# Shaping a minibinder for chorismate mutase

A proline sits at the start of a helix in chorismate mutase from Actinomycetes, just past a loop bearing two methionines. This corner and a neighbouring helix with exposed aspartates form the site for a 92-residue minibinder. All structures and outcomes here come from computer prediction, and none is measured in the laboratory.

Target sequence: MTELNELRARLDEVDERMLAAITARFDVIREIAKHKAVAGIAMMQPTRVSYVRQRYADHAKSLGVAPERLAAIAGELIAAACQLEDELMDDERLRATEHTE

Starting binder: DEVHVKLEGKEALELLKEALLSQGFKPRRADEDGENFKLRNEKGFIVYVAVEDNTVAVMIIDPNGRVYIFELENPTQEEIDDLMDVLRRIAQ

Folding the sequences together gives this model.
């Protein structure tokens, strides 16, 4: 096994942990969407969007990576979360309407 | 000169909504209202607009999944017009 193959195996193992964290993140997003629907809270909060993007951008310095790259990763996670929340909150609205009939 | 007047978030949101409608974006429902709304056009672009106090966020998702996020605090009409010009170029 070459040294490159060994490094790639380590990278793959790290990626599995990252995928698990992404899964956990979306599990929390589903809980948040349900709460927003019940409490009448809007799907997207601009200050939360800014906070998450800045947090990721700030972390980039310690990695030696351009801050805009980390901010873009946050943007993709936020967009996916927004679309999922939007779908889930629409479903909750439809379910509530059916129950009142 | 009103072009330099700072707008409250609700005012900016309404101007953005009108501009998006004029560019062919349509809401999911005709009576959609509030501090958050979703629009889409026939090319498959999706735009989410949200306001919180005097901060407006605009998130654009193109048909290939690329994401653009703009955040404006107490914008002027000129800043809104500039954003709409950027959107027009993205959505061409």
């Amino acid at each position: 096994m070459t040294e490159l193959n060994e490094l790639r195996a380590r990278l793959d193992e790290v990626d599995e942990r990252m995928l698990a964290a992404i899964t956990a993140r979306f599990d929390v997003i589903r809980e948040i969407a349900k709460h927003k629907a019940v409490a009448g809270i809007a799907m997207m909060q601009p200050t939360r969007v800014s906070y998450v993007r800045q947090r990721y951008a700030d972390h980039a310095k310690s990695l030696g990576v351009a801050p805009e790259r980390l901010a873009a990763i946050a943007g993709e996670l936020i967009a996916a979360a927004c679309q999922l929340e939007d779908e889930l909150m629409d479903d909750e609205r439809l379910r509530a309407t059916e129950h009142t009939e | 000169d009103e072009v330099h007047v700072k707008l409250e978030g609700k005012e900016a949101l309404e101007l953005l909504k009108e501009a998006l409608l004029s560019q062919g974006f349509k809401p999911r429902r005709a009576d959609e209202d509030g501090e958050n709304f979703k629009l889409r056009n026939e090319k498959g672009f999706i735009v989410y607009v949200a306001v919180e106090d005097n901060t407006v966020a605009v998130m654009i998702i193109d048909p290939n999944g690329r994401v653009y996020i703009f955040e404006l605090e107490n914008p002027t009409q000129e800043e809104i017009d500039d954003l709409m010009d950027v959107l027009r170029r993205i959505a061409q």

The binder lays its beta strands across the site. Each design mutates the current lead, the best binder so far, which is initially the starting sequence.

## Tyr48Gly and Glu52Ile

If I introduce Tyr48Gly and Glu52Ile, does predicted binding go down? Yes, it drops sharply, and no reliable pose emerges. In the lead, Tyr48 rests against the target's Met43 and hydrogen bonds to its Asp86, while Glu52 bonds to the backbone and side chain of target Thr47. Glycine has no side chain and isoleucine no polar tip, so either loss could matter.

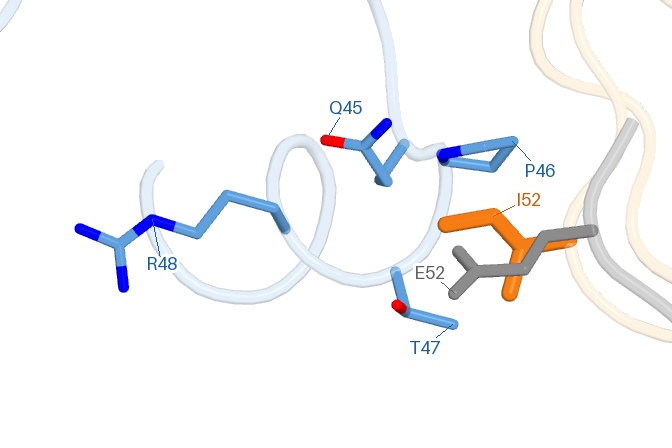
Glu52Ile, laid onto the earlier pose near target Gln45, Pro46 and Thr47, with the old side chain gray, the new one orange and target residues blue. Throughout, dashed lines are the polar contacts of just the one model drawn; the description keeps to bonds found in a majority of the models.

## Arg28Ser and Met59Phe

Is the design with Arg28Ser and Met59Phe predicted to be a poorer binder than the current lead? Yes, a poorer one. Phe59 keeps methionine's contacts with target Ile78, Ala79 and Cys82 and adds Met44 and Val49. Ser28, however, gives up the salt bridges to target Asp86 and Asp90. The lost charge, the rigid ring or both may be responsible.

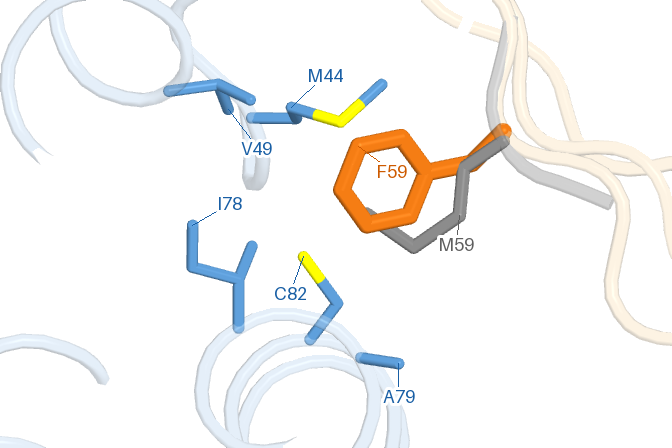
Met59Phe among target Met44, Val49, Ile78, Ala79 and Cys82.

## Tyr48Arg and Ala57Val

Consider Tyr48Arg with Ala57Val. Does the pair raise, lower or preserve predicted binding? It lowers it. Arg48 trades tyrosine's hydrogen bond to target Asp86 for a salt bridge, and Val57 reaches target Val49 as well as Pro46. Meanwhile, the binder's Arg28 loses its own bridge to that aspartate, perhaps through competition between the arginines.

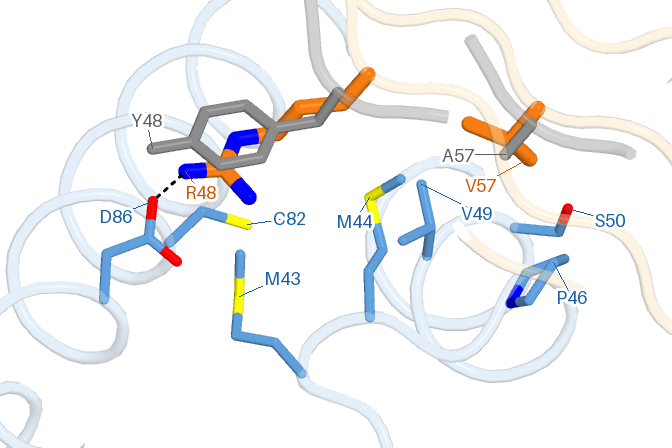
Tyr48Arg and Ala57Val with target Met43, Pro46, Val49, Cys82 and Asp86.

## Ile46His and Glu71Asn

Is Ile46His with Glu71Asn a predicted upgrade over the current lead? No, it's a downgrade. Ile46 only grazes target Gln83, and histidine finds no lasting partner. Glu71 hydrogen bonds to target Ser50 and pairs with Arg53, whereas the shorter, neutral asparagine bonds only to the backbone of target Pro46. That exchange is a plausible cost, though the binder's Tyr48 also loses its hydrogen bond.

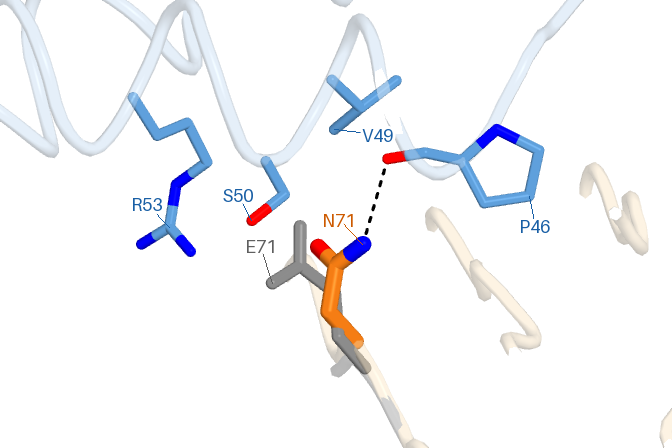
Glu71Asn near target Pro46, Ser50 and Arg53.

## Asn36Val and Ile46Asp

Do Asn36Val and Ile46Asp affect how the binder holds the target? They seem to: predicted binding weakens. Val36 lies along the target's loop from Ala42 to Met44 but cannot keep asparagine's hydrogen bond to the Met44 backbone. Asp46 gains a bond to target Gln83, while the binder's Arg29 loses its bridge to target Asp90. The new contacts apparently fail to cover the losses.

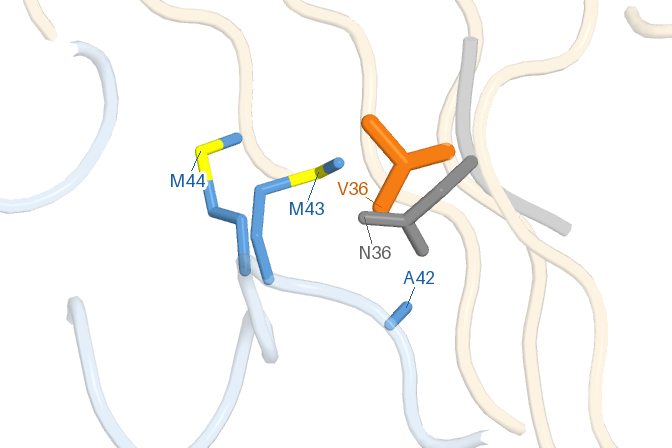
Asn36Val beside target Ala42, Met43 and Met44.

## Ile69Val and Glu71Arg

True or false: Ile69Val with Glu71Arg is expected to outperform the current lead. False, it falls far short, with no dependable pose. Valine shortens a side chain that leans on target Arg53 and Gly75. Arginine at binder position 71 puts a positive charge where glutamate paired with target Arg53, so repulsion may compound looser packing.

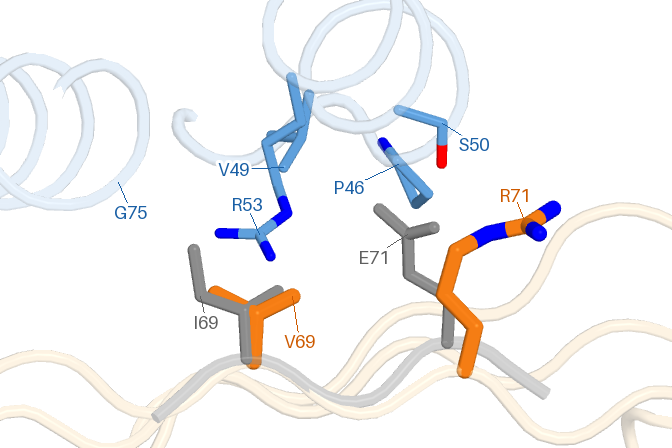
Ile69Val and Glu71Arg near target Ser50, Arg53 and Gly75.

## Arg29Lys and Tyr48Arg

If I introduce Arg29Lys and Tyr48Arg, does predicted binding go down? Yes, steeply, and the binder has no settled placement. The pair alters the bridge to target Asp90 and removes the ring lying against target Met43 and Asp86. Both new residues are positive, which suggests that matching this acidic patch in charge is not enough.

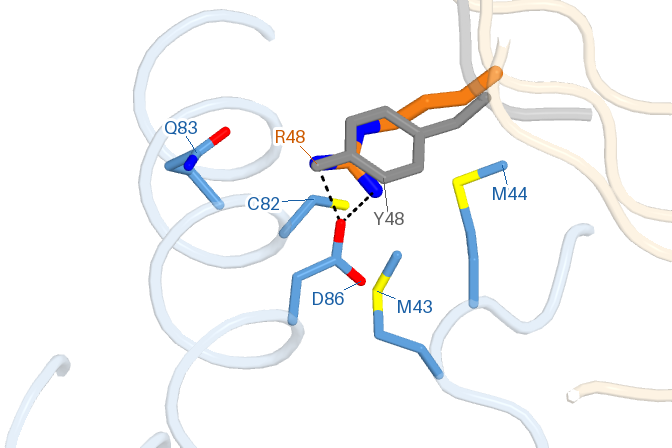
Tyr48Arg near target Met43, Cys82 and Asp86.

## Arg29Lys and Lys38Tyr

Is the design with Arg29Lys and Lys38Tyr predicted to be a poorer binder? Yes, much poorer, without a trustworthy pose. Tyrosine cannot replace the salt bridge from Lys38 to target Asp86, and the bridge to target Asp90 now depends on a shorter side chain. Disturbing both may loosen this end of the interface.

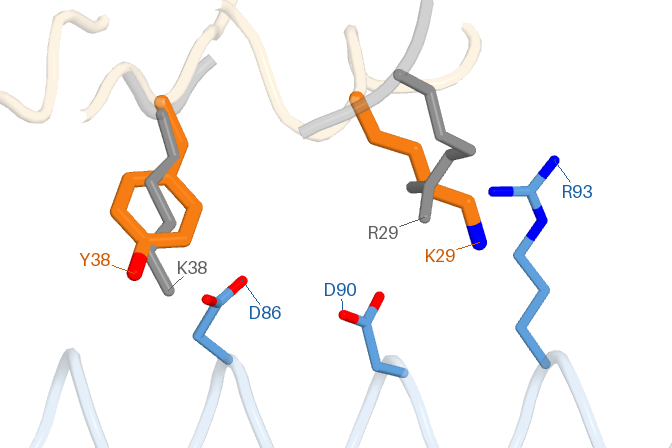
Arg29Lys and Lys38Tyr, laid onto the earlier pose near target Asp86, Asp90 and Arg93.

## Val67Ile and Ile69Ala

Consider Val67Ile with Ile69Ala. Does the pair raise, lower or preserve predicted binding? It lowers it greatly, leaving the pose uncertain. Position 67 gains bulk against target Glu76 and Ala79, while position 69 loses bulk over target Arg53 and Gly75. Glycine leaves a hollow on a helix surface, which a shortened binder side chain probably cannot fill.

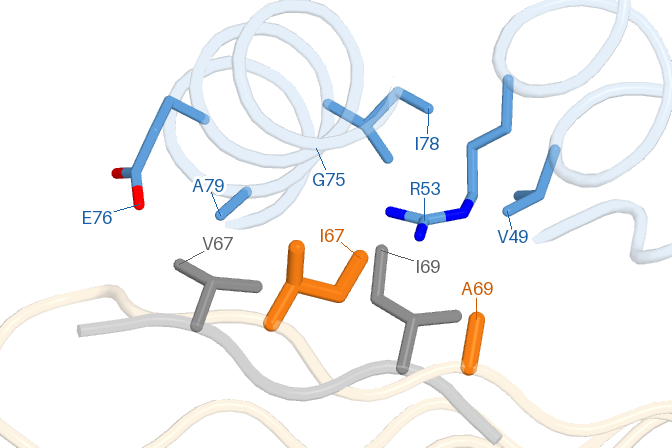
Val67Ile and Ile69Ala facing target Arg53, Gly75, Glu76 and Ala79.

## Glu52Lys and Ile61Leu

Is Glu52Lys with Ile61Leu a predicted upgrade? No, it's a severe downgrade, with no clear pose. Glu52 sits by target Thr47 at the start of a helix, where exposed backbone NH groups welcome a negative hydrogen-bond acceptor. Lysine offers the opposite chemistry. Leucine also reshapes the side chain touching target Gln83, so the blame cannot be divided.

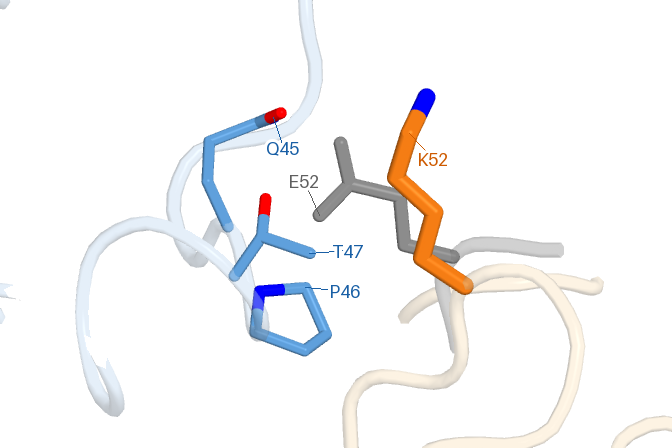
Glu52Lys by target Gln45, Pro46 and Thr47.

## Tyr48Ser

Does Tyr48Ser affect how the binder holds the target? It seems to: predicted binding weakens drastically, and no firm pose remains. Serine keeps a hydroxyl but lacks the ring that covers target Met43 and carries that hydroxyl out to Asp86. This lone mutation shows that the tyrosine matters, probably for both its surface and its reach.

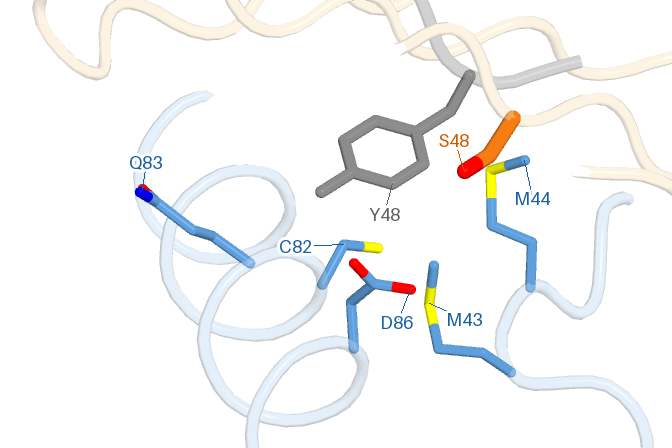
Tyr48Ser near target Met43, Cys82 and Asp86.

## Ala57Val

True or false: Ala57Val is expected to outperform the current lead. True, and it becomes the new lead. Alanine touches only target Pro46, while valine also meets Met44 and Val49, apparently filling a small hydrophobic gap. The binder's Tyr48 and Met59 now contact target Met44 too, although its Glu71 loses a bond to the target's Ser50 backbone. The earlier setback with Tyr48Arg therefore points to the arginine.

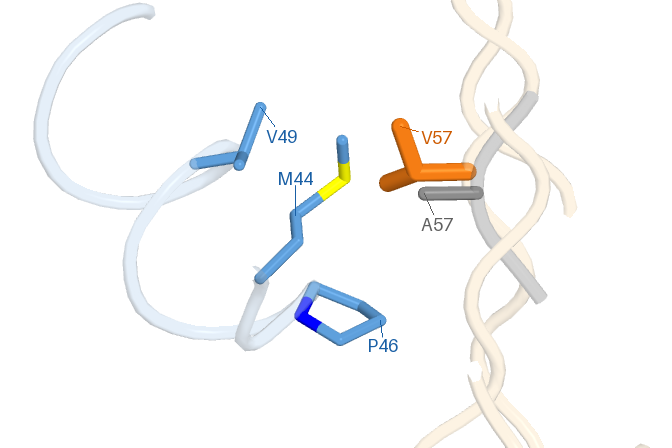
Ala57Val among target Met44, Pro46 and Val49.

## Arg29Lys

If I introduce Arg29Lys alone, does predicted binding go down? Yes, it drops. Arginine bridges to target Asp90, despite the like charge of target Arg93 nearby, but lysine holds no steady contact here. The binder's Asn36 and Tyr48 also lose packing against the target's loop. In this setting, arginine's longer reach may help.

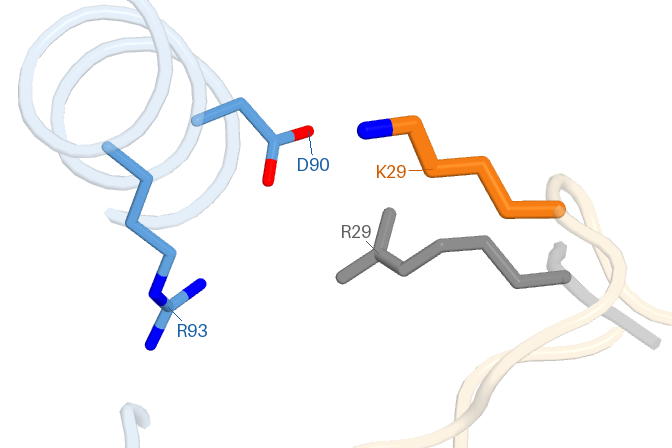
Arg29Lys near target Asp90 and Arg93.

## Met59Trp

Is the Met59Trp design predicted to be a poorer binder than the current lead? Yes, far poorer, with no convincing pose. Flexible methionine fits among target Met44, Ile78, Ala79 and Cys82. Tryptophan is hydrophobic too, but its rigid double ring is probably too large for that space.

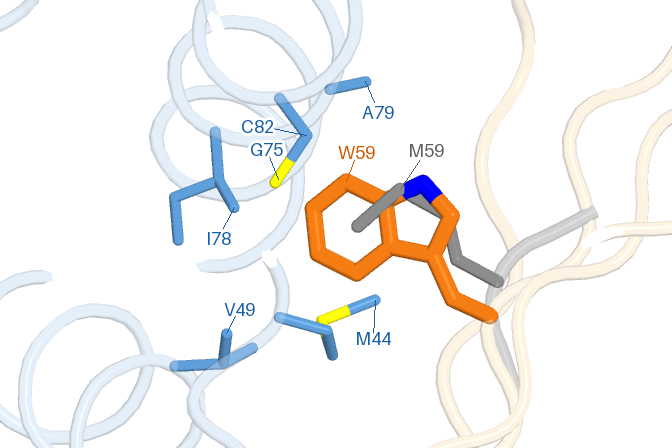
Met59Trp among target Met44, Ile78, Ala79 and Cys82.

## Thr55Leu and Arg66Lys

Consider Thr55Leu with Arg66Lys. Does the pair raise, lower or preserve predicted binding? It raises it, and both mutations enter the lead. Leu55 extends threonine's contact with target Pro46 to Thr47, while position 66 has no stable target contact before or after. Broader nonpolar cover of the helix start is a reasonable explanation, but neither mutation is tested alone.

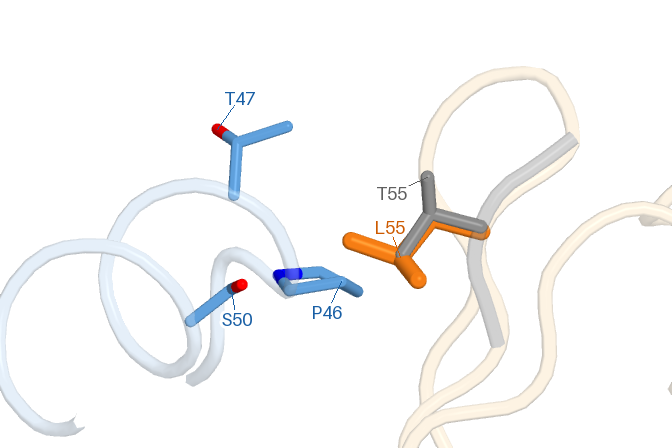
Thr55Leu beside target Pro46, Thr47 and Ser50.

## Ala50Arg and Glu71Asp

Is Ala50Arg with Glu71Asp a predicted upgrade? No, it's a large downgrade. Arg50 keeps alanine's contacts with target Met44 and Pro46, adds Ala42 and bonds to the Met44 backbone, but the binder's Asn36 loses its hold on that same loop. Asp71 still pairs with target Arg53 yet no longer reaches Ser50. Crowding and shortened reach may both contribute.

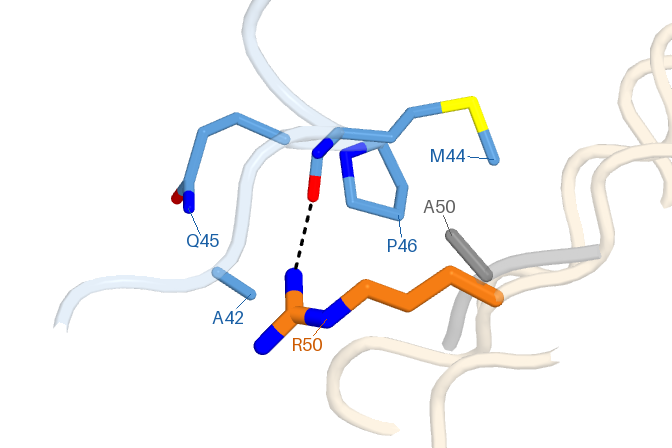
Ala50Arg against target Ala42, Met44 and Pro46.

## Pro27Val and Arg29Lys

Do Pro27Val and Arg29Lys affect how the binder holds the target? They seem to: predicted binding improves, and this design takes the lead. Lys29 now bridges to target Asp86 and Asp90 and bonds to the Asp86 backbone, while the binder's Arg28 releases both aspartates. Binder Asp31 also settles against target Ala42.

Position 27 has no steady target contact either way. Since Arg29Lys alone hurt an earlier lead, replacing proline may let the strand aim the lysine differently, though the contacts cannot establish this.

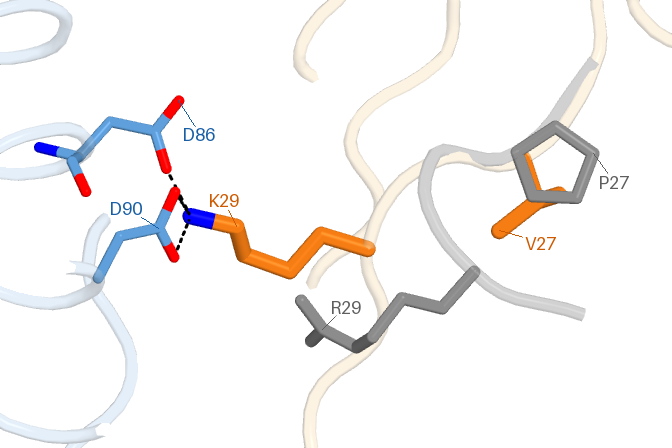
Pro27Val and Arg29Lys near target Asp86 and Asp90, with the old binder laid onto the new pose.

## Lys29Glu and Lys38Glu

True or false: Lys29Glu with Lys38Glu is expected to outperform the current lead. False, it underperforms. Both salt-bridging lysines become acids close to target Asp86, and Glu29 also faces target Asp90. Glu29 does pair with target Arg93, and the binder's Arg28 and Arg40 step in with bridges to the acidic patch, but these apparently do not offset the repulsion.

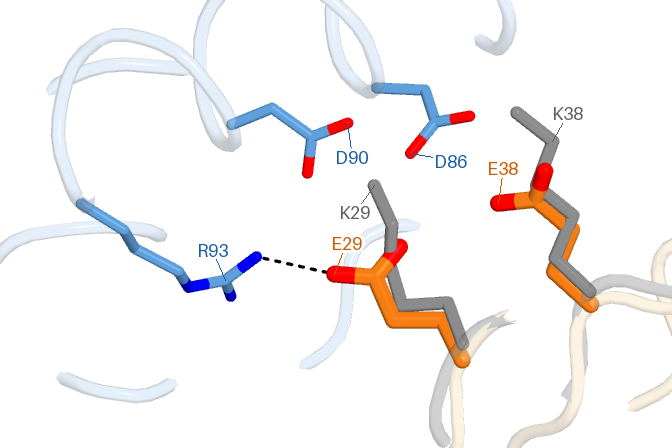
Lys29Glu and Lys38Glu near target Asp86, Asp90 and Arg93.

## Lys38Asp

If I introduce Lys38Asp, does predicted binding go down? Yes, it drops. A side chain that lies against target Asp86 and pairs with it now carries the same charge. The binder's Arg28 and Arg40 again form bridges, while its Lys29 loses the backbone bond. Reversing this one charge seems enough to unsettle the patch.

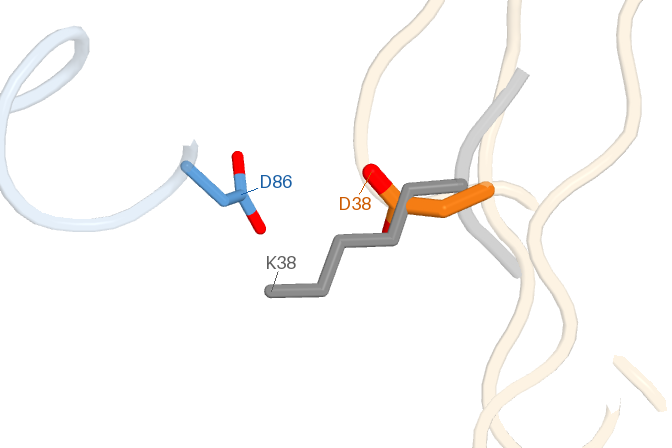
Lys38Asp next to target Asp86.

## The resulting binder

The best design overall carries Pro27Val, Arg29Lys, Thr55Leu, Ala57Val and Arg66Lys. It is predicted to bind far better than the starting binder, with a confidently modelled interface.

Final binder: DEVHVKLEGKEALELLKEALLSQGFKVRKADEDGENFKLRNEKGFIVYVAVEDNLVVVMIIDPNGKVYIFELENPTQEEIDDLMDVLRRIAQ

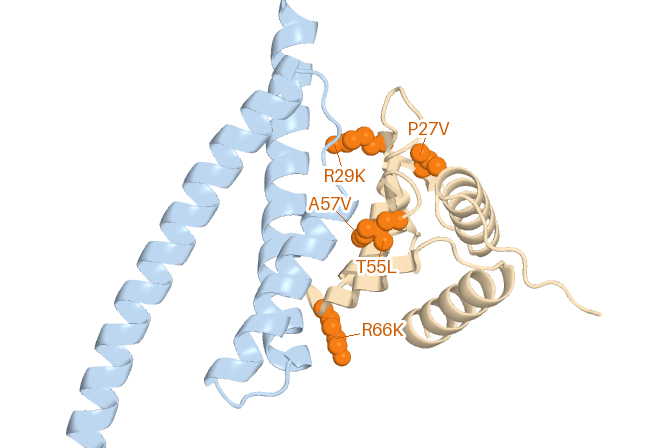
The whole final complex, with the target pale blue, the binder pale orange and side chains that differ from the start shown as orange spheres.

## What does this target want from a binder?

The predictions favor moderately sized hydrophobic side chains in the centre. Binder Val57 fits among target Met44, Pro46 and Val49, Leu55 covers Pro46 and Thr47, and Met59 lies against Ile78, Ala79 and Cys82. Binder Ile61, Val67 and Ile69 extend this surface, with a small Ala50 beside the target's loop.

Around that centre, they favor well-placed polar groups. Target Asp86 and Asp90 suit binder Tyr48, Lys38 and a positive residue at 29, where lysine succeeds only in the design that also has Val27. Binder Glu52 serves target Thr47, Glu71 serves Ser50 and Arg53, and Asn36 holds the Met44 backbone.

They disfavor replacing the binder's Tyr48, putting tryptophan at 59 or placing an acid at 38. With less certainty, because those mutations come in pairs, they also argue against changing either glutamate, shrinking Ile69 or enlarging Ala50.